# Mutating a minibinder against an FHA domain-containing protein

The target was an FHA domain-containing protein from Alphaproteobacteria, and the sequence used may represent a single domain of it. Its binding site combined strand residues with part of a helix and several loops.

Target sequence: MTTLPEGFHHLHLELARESGHPDGDSHHGYDIVAPLTLDGHLDPVAWRADPHLCHVRRFRPDRDDAVGKLARRPGGQWYIDYGPGSADDEAGFRFNDERFVPGEYVSIREDDGEFHAFKVALVRPL

Starting minibinder, 66 residues: MKEEYTLEEVREMIKEARKEYGPKAGKVLEQILEILKKNSKDPKKFGKHAVALLKLYINMMKEANQ

Co-folded model of the target and the binder:
């Protein structure tokens, strides 16, 4: 798609191997639409220019999908704002300045308060 | 892609996607539209961005069903 700003990518993340999921879980993860820098980090300048275009779809096997907006705390930590009644603002979905490269892993803190590793399954320019 | 889309045209896309892919798909698309509506600062680009994002997510749903 040529109508989104330069640098926007679709990122597909799937839960990596962990306790209780010896092979990970391809039905537990995230689809992120957001701008990346050339080295594969989320681009805070491009995000700040068009925050309304940056979305995260959460999918899990036993829950409905939820769409939240990508947001950033003053200290530079990214989080996902699922809006009233769907996301826990205090425990919130959070991640640090991760690098999104296919085949590598990123860590996301989920609503259980713990960081989980996710395989970067797809990085597709938009 | 056309230069401008009305909100009615965008909602019709969601209605058709709900028929094609089910109510859960429609719910996701409505959530995307609401985020865009609440945060968009450029009304000239709203419809174009909405259609681009809806098409992206519709395609994601088609791939998940294959």
């Amino acid at each position: 798609m040529t109508t989104l700003p330069e640098g926007f990518h679709h990122l597909h993340l799937e839960l990596a191997r962990e306790s209780g999921h010896p092979d990970g879980d391809s039905h537990h993860g995230y689809d992120i639409v957001a701008p990346l820098t050339l080295d594969g980090h989320l681009d805070p300048v491009a995000w700040r220019a068009d925050p309304h275009l940056c979305h995260v779809r959460r999918f899990r096997p036993d829950r409905d999908d939820a769409v939240g907006k990508l947001a950033r705390r003053p200290g530079g930590q990214w989080y996902i704002d699922y809006g009233p009644g769907s996301a826990d603002d205090e425990a919130g979905f959070r991640f640090n300045d991760e690098r999104f490269v296919p085949g590598e892993y990123v860590s996301i803190r989920e609503d259980d308060g713990e960081f989980h590793a996710f395989k970067v399954a797809l990085v597709r320019p938009l | 892609m056309k230069e401008e889309y009305t909100l009615e045209e965008v909602r019709e896309m969601i209605k058709e996607a709900r028929k094609e892919y089910g109510p859960k798909a429609g719910k996701v698309l409505e959530q995307i539209l609401e985020i865009l509506k609440k945060n968009s600062k450029d009304p000239k680009k709203f419809g174009k961005h909405a259609v681009a994002l809806l098409k992206l997510y519709i395609n994601m749903m088609k791939e998940a069903n294959q």

Helix 2 of the binder lay against target D64, D65, V67 and K69 and reached H52 and H55. Helix 3 faced a surface that included target L4, H10, L53, R57 and L126.

All structures and binding outcomes described here were predicted by computer, and none was measured. Each design added one mutation to the baseline, meaning the best design up to that point, and was compared with it. Mutations always refer to the binder.

## Helix 2 and the strands around target V67

The first design carried I32L, at an isoleucine that rested against target V67. Predicted binding was essentially unchanged, and the starting sequence remained the baseline. The leucine touched target H55 instead, while binder L53 lost contact with target L53, and binder L56 with target V33. The two side chains are alike in size and hydrophobicity, so the swap probably traded one packing arrangement for a comparable one.

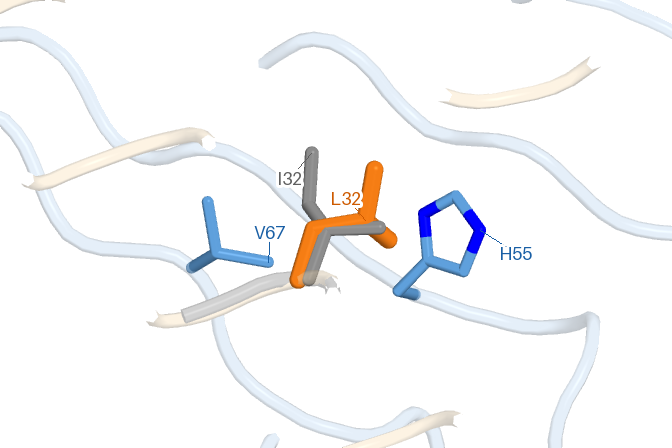
I32L beside target H55 and V67, with the old side chain in gray, the new one in orange and target residues in blue. Here and below, any dashes link polar atoms that lie close in one sampled model; the text goes by what most predictions agree on, which may be fewer bonds.

I35F replaced an isoleucine lying against target H55, V67 and K69. This design outperformed the start in silico and became the baseline. The phenylalanine kept those partners and added target H52, and binder Y57 gained a hydrogen bond to target H55. Binder Q31 lost its hydrogen bond to the backbone of target V67, and helix 3 lost contacts with target L53 and V33. A broad aromatic ring may have covered this patch well enough to outweigh those losses.

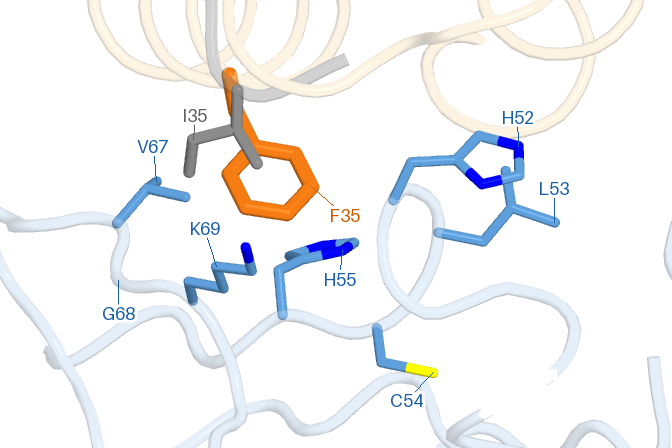
I35F among target H52, L53, H55, V67 and K69.

## Helix 3 opposite the target's helix

With F35 in place, H49L changed a histidine that leaned on target L53. The mutation was predicted to be severely damaging and was dropped. The binder could no longer be placed reliably on the target, so there were no new contacts to interpret. Leucine might seem a natural partner for another leucine, but the result suggested that this position needed a polar group.

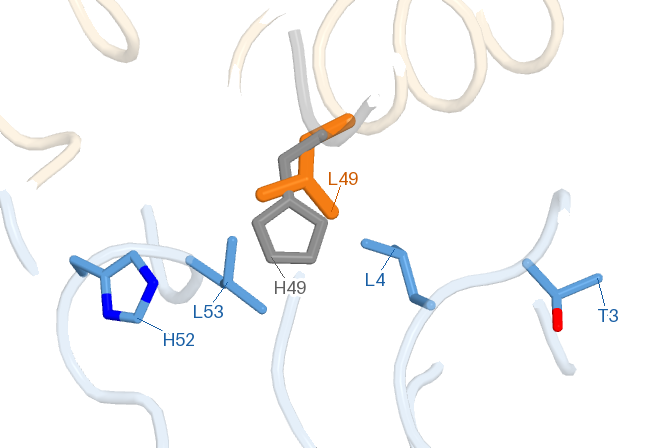
H49L near target T3, L4, H52 and L53.

H49E exchanged the same histidine, still against target L53, for glutamate. Predicted binding improved, and E49 joined F35 in the baseline. The glutamate touched target H52 and L53 and formed a hydrogen bond with that histidine. Elsewhere, the two chains' M1 residues met and binder L56 regained target V33, while binder I32 lost a contact with target H55, and binder Y57 one with target R57. A carboxylate is a good hydrogen-bond acceptor, which may explain why it suited a site beside a histidine.

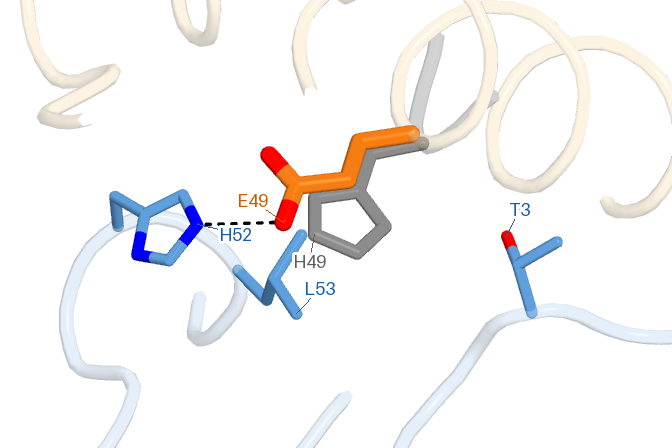
H49E with target T3, H52 and L53.

## Helix 2 beside target D65 to V67

Q31L altered a glutamine that, in this baseline, touched target V67 and donated a hydrogen bond to the backbone of target D65. The change was predicted to be advantageous, making the baseline Q31L+I35F+H49E. Leucine could not form that bond, but it lay along target D65, A66 and V67. The wider nonpolar contact was probably worth more than a hydrogen bond for which water could compete.

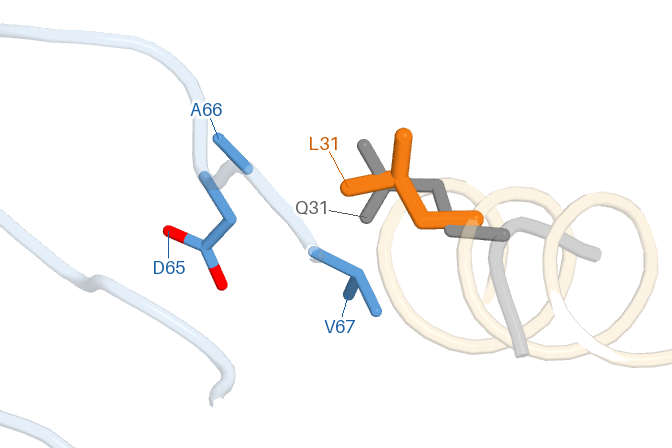
Q31L alongside target D65, A66 and V67.

## Positions facing target R57 and the N-terminal loop

E49V replaced the glutamate, which by now sat against target L4 and L53. Predicted binding was greatly reduced, so E49 stayed. Valine retained only the contact with target L53. As with leucine earlier, a nonpolar side chain seemed ill suited here. However, the hydrogen bond to target H52 was already absent from this baseline, so its loss could not explain the result.

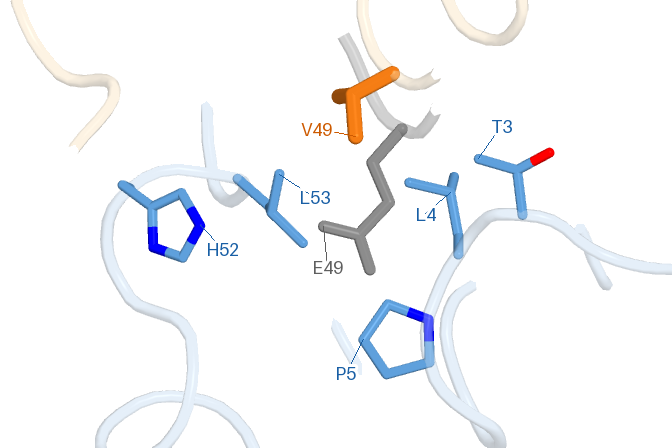
E49V near target T3, L4, P5, H52 and L53.

Further along helix 3, M61D changed a methionine that only grazed target R57. The design underperformed badly in silico and was discarded. No dependable binding arrangement emerged, even though aspartate can pair with arginine. The methionine's slight contact did not account for so large an effect; aspartate's low helix propensity may have unsettled the binder itself.

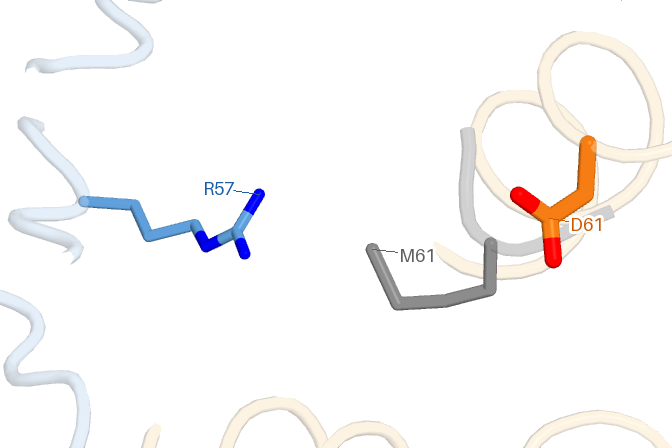
M61D near target R57, with the variant superimposed on the baseline's pose.

In helix 2, K24M removed a lysine whose positive charge lay close to that of target R57. Predicted binding was sharply reduced, and the lysine was kept. Methionine found no consistent partner on the target, and binder V28 lost its contact with target R57. Relieving an apparent repulsion therefore brought no net gain. The lysine had formed a salt bridge with target D64 in the starting design, so its charge may still have complemented that acidic loop.

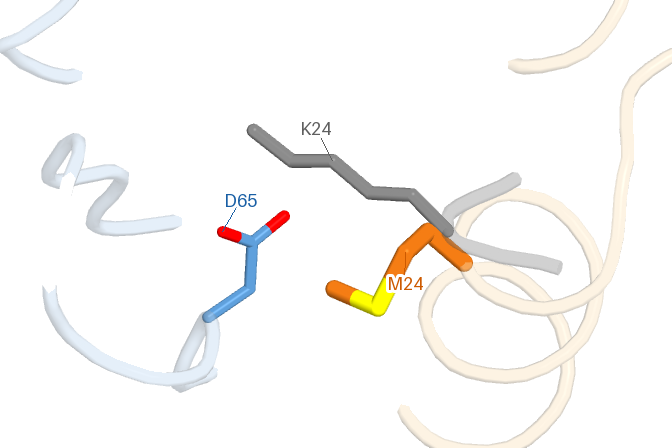
K24M shown with target D65.

A52H enlarged a helix 3 alanine that made only glancing contact with target T3. It underperformed the baseline in silico and was not carried forward. The new histidine pressed against target T3 and L4, so added contact did not translate into a better prediction. The contacts offered no clear cause, though a bulky polar ring may have fitted poorly beside this loop.

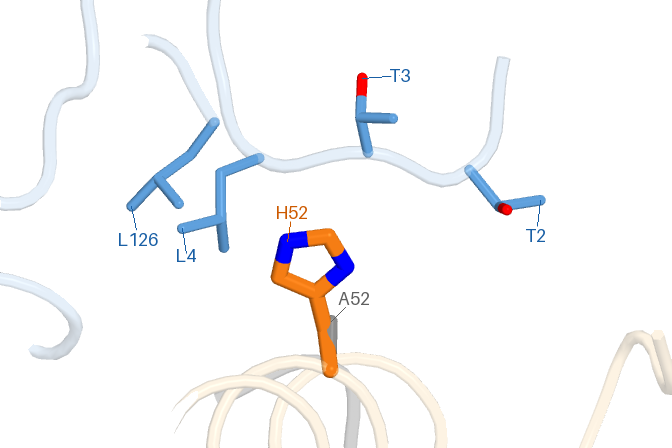
A52H beside target T2, T3, L4 and L126.

## The nonpolar face of helix 2

I32D put aspartate in place of the isoleucine touching target V67. This was predicted to be highly damaging, and the baseline kept I32. The modelled complex was too uncertain for its contacts to be read. Since leucine had been tolerated, the likely problem was the cost of burying a charge among nonpolar neighbors, perhaps together with a less stable helix.

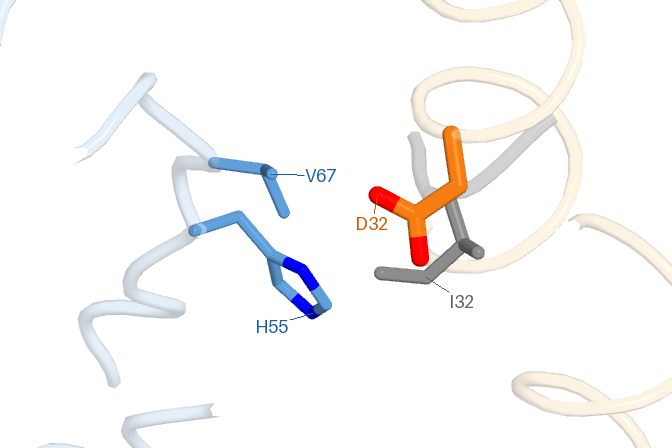
I32D with target H55 and V67, the variant overlaid on the baseline's pose.

I32F substituted an aromatic ring for the same isoleucine next to target V67. The mutation was predicted to be tolerated, with no clear gain, and the baseline stood. Like leucine, phenylalanine contacted target H55 instead. Binder N39 gained a contact with target K69, while both it and binder F35 parted from target H52. Position 32 appeared to depend more on hydrophobicity than on exact shape.

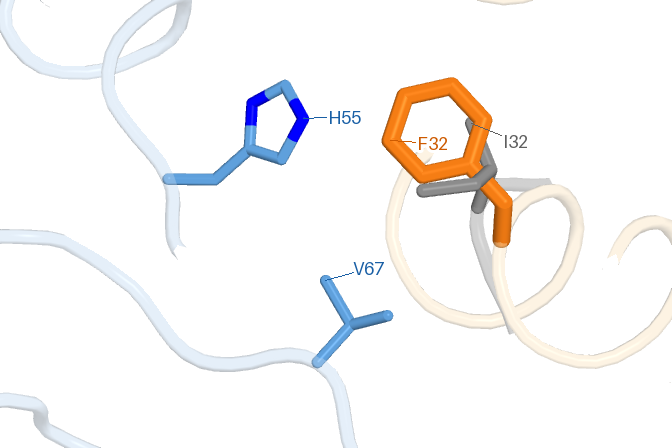
I32F next to target H55 and V67.

L31V shortened the leucine that spanned target D65, A66 and V67. In silico, the design underperformed by a wide margin, and L31 was retained. Valine reached only target V67, the binder shifted on the target, and binder F35 lost target H52. Taken with the glutamine comparison, this suggested that position 31 needed reach as well as nonpolar character.

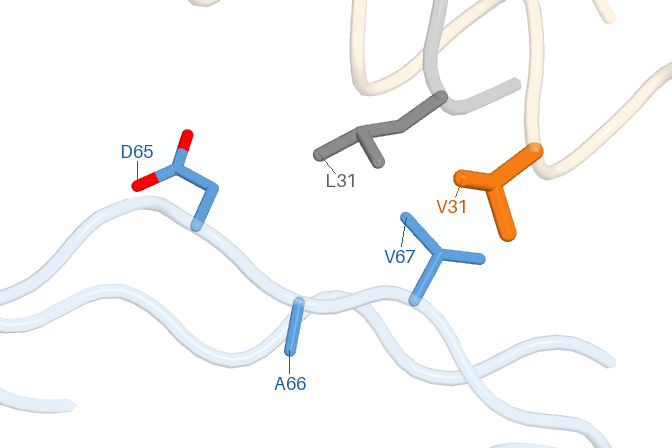
L31V facing target D65, A66 and V67.

F35S removed the ring that now contacted target H52, L53, H55, V67 and K69. Predicted binding was heavily reduced, and the mutation was set aside. The binder had no well-defined placement on the target. A small polar serine presumably left bare the patch where the ring had bridged the target's helix and strands.

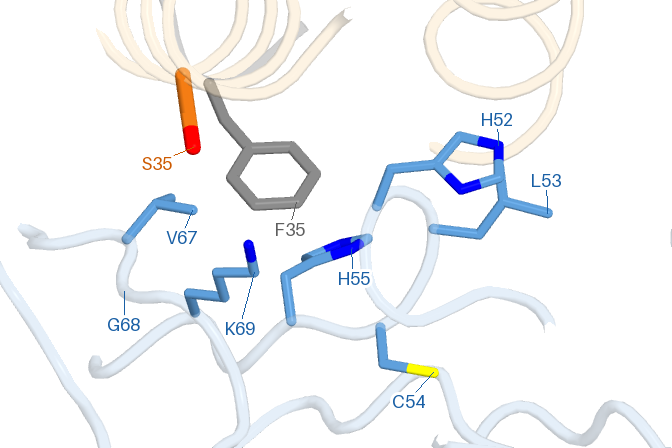
F35S amid target H52, L53, H55, V67 and K69, with the variant placed in the baseline's pose.

V28W introduced tryptophan where valine had nestled against target R57 and D65. The substitution was predicted to be very damaging, so V28 remained. Tryptophan kept both partners and added target V67, but binder L31 lost target D65 and binder F35 lost target H52. The large ring probably made its own contact at the expense of the fit along the rest of the helix.

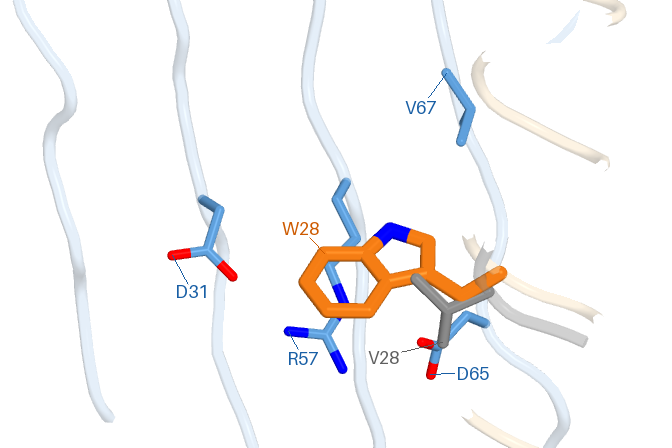
V28W among target D31, R57, D65 and V67.

## Both helices around target H52 and L53

E49H restored the original histidine in place of the glutamate lying against target L4 and L53. Predicted binding was reduced, and glutamate was kept. The histidine touched target L4, P5 and L53 and formed a hydrogen bond to the backbone of target T3, so the contacts alone did not explain the decline. Glutamate had now outperformed histidine in silico in two backgrounds, which pointed to a possible role for its negative charge.

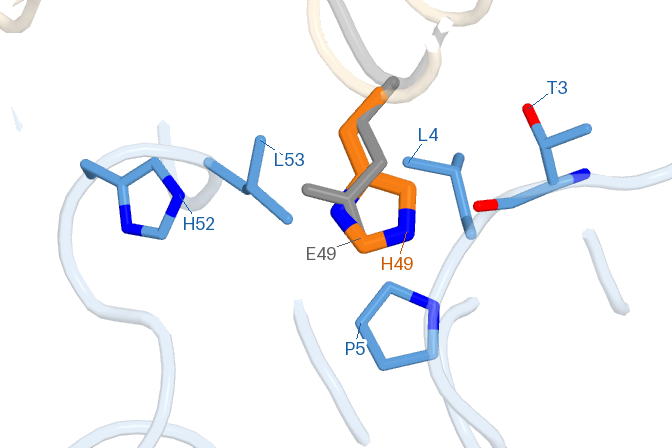
E49H with target T3, L4, P5, H52 and L53.

F35R placed arginine where phenylalanine met target H52, L53, H55, V67 and K69. The design fell far short of the baseline in silico and was not adopted. It yielded no trustworthy model of the complex. Arginine is large, but its flexibility and its positive charge near target K69 probably made it a poor substitute for a nonpolar ring.

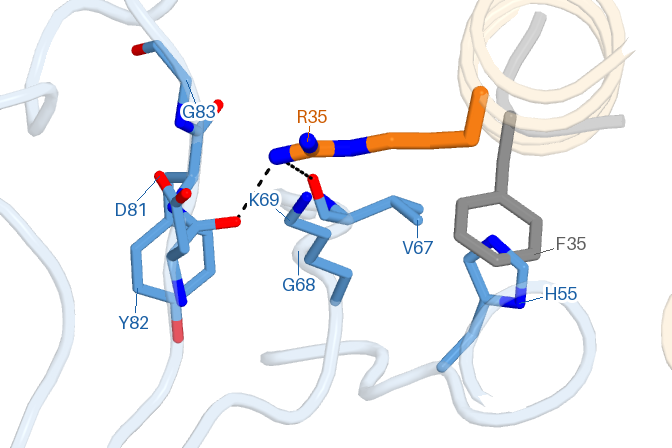
F35R near target H55, V67, K69, D81 and Y82.

F35L exchanged that phenylalanine, with the same target neighbors, for leucine. Predicted binding was strongly reduced, and F35 stayed. Once again, the binder's position could not be established. Because isoleucine had also underperformed phenylalanine, hydrophobicity alone seemed insufficient, and the ring's flat, broad surface was the likelier requirement.

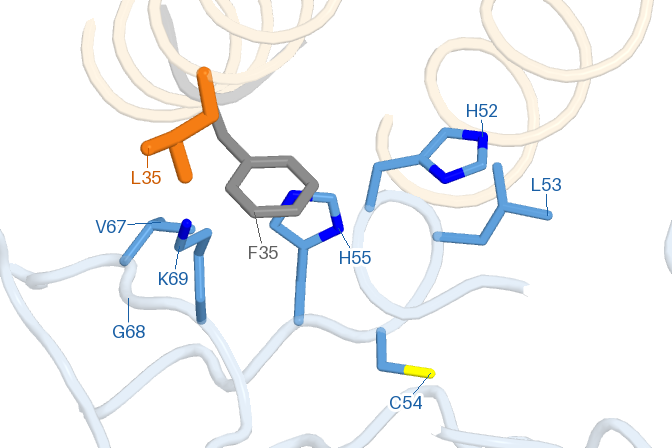
F35L among target H52, L53, H55, V67 and K69.

## The interface as a whole

The best design was Q31L+I35F+H49E. It far outperformed the starting minibinder in silico, and its interface was predicted with confidence.

Its sequence: MKEEYTLEEVREMIKEARKEYGPKAGKVLELILEFLKKNSKDPKKFGKEAVALLKLYINMMKEANQ

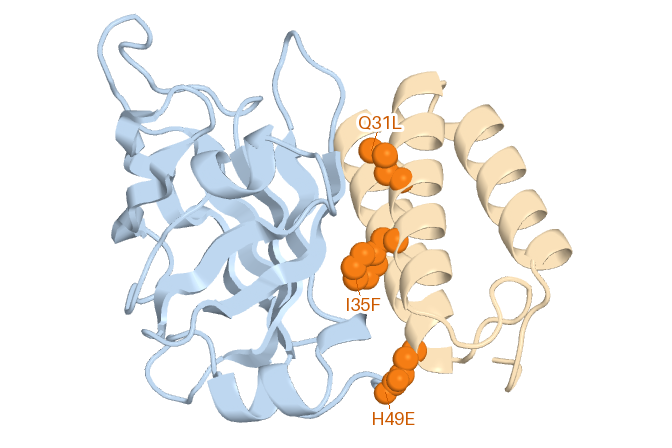
The whole final complex, with the target in pale blue, the binder in pale orange and the side chains of Q31L+I35F+H49E as orange spheres.

Against this target, the predictions favored a closely fitted nonpolar face on binder helix 2, centered on target V67. Binder position 35 did best with an aromatic ring reaching from target H52 and L53 to the strands. Position 31 favored leucine, long enough to cover target D65 to V67. Position 32 accepted isoleucine, leucine or phenylalanine, while position 28 preferred compact valine to tryptophan.

On helix 3, the predictions favored a polar residue at position 49, with glutamate the best of those tried. Binder L53, L56, Y57 and M60 also lined the modelled interface, as did K27 and N39 on helix 2, but their preferences were not tested.

The changes to avoid, according to the predictions, were removing the ring at binder position 35, shortening 31, placing aspartate at 32 or 61, making 49 nonpolar, adding bulky rings at 28 or 52, and replacing the lysine at 24 with methionine.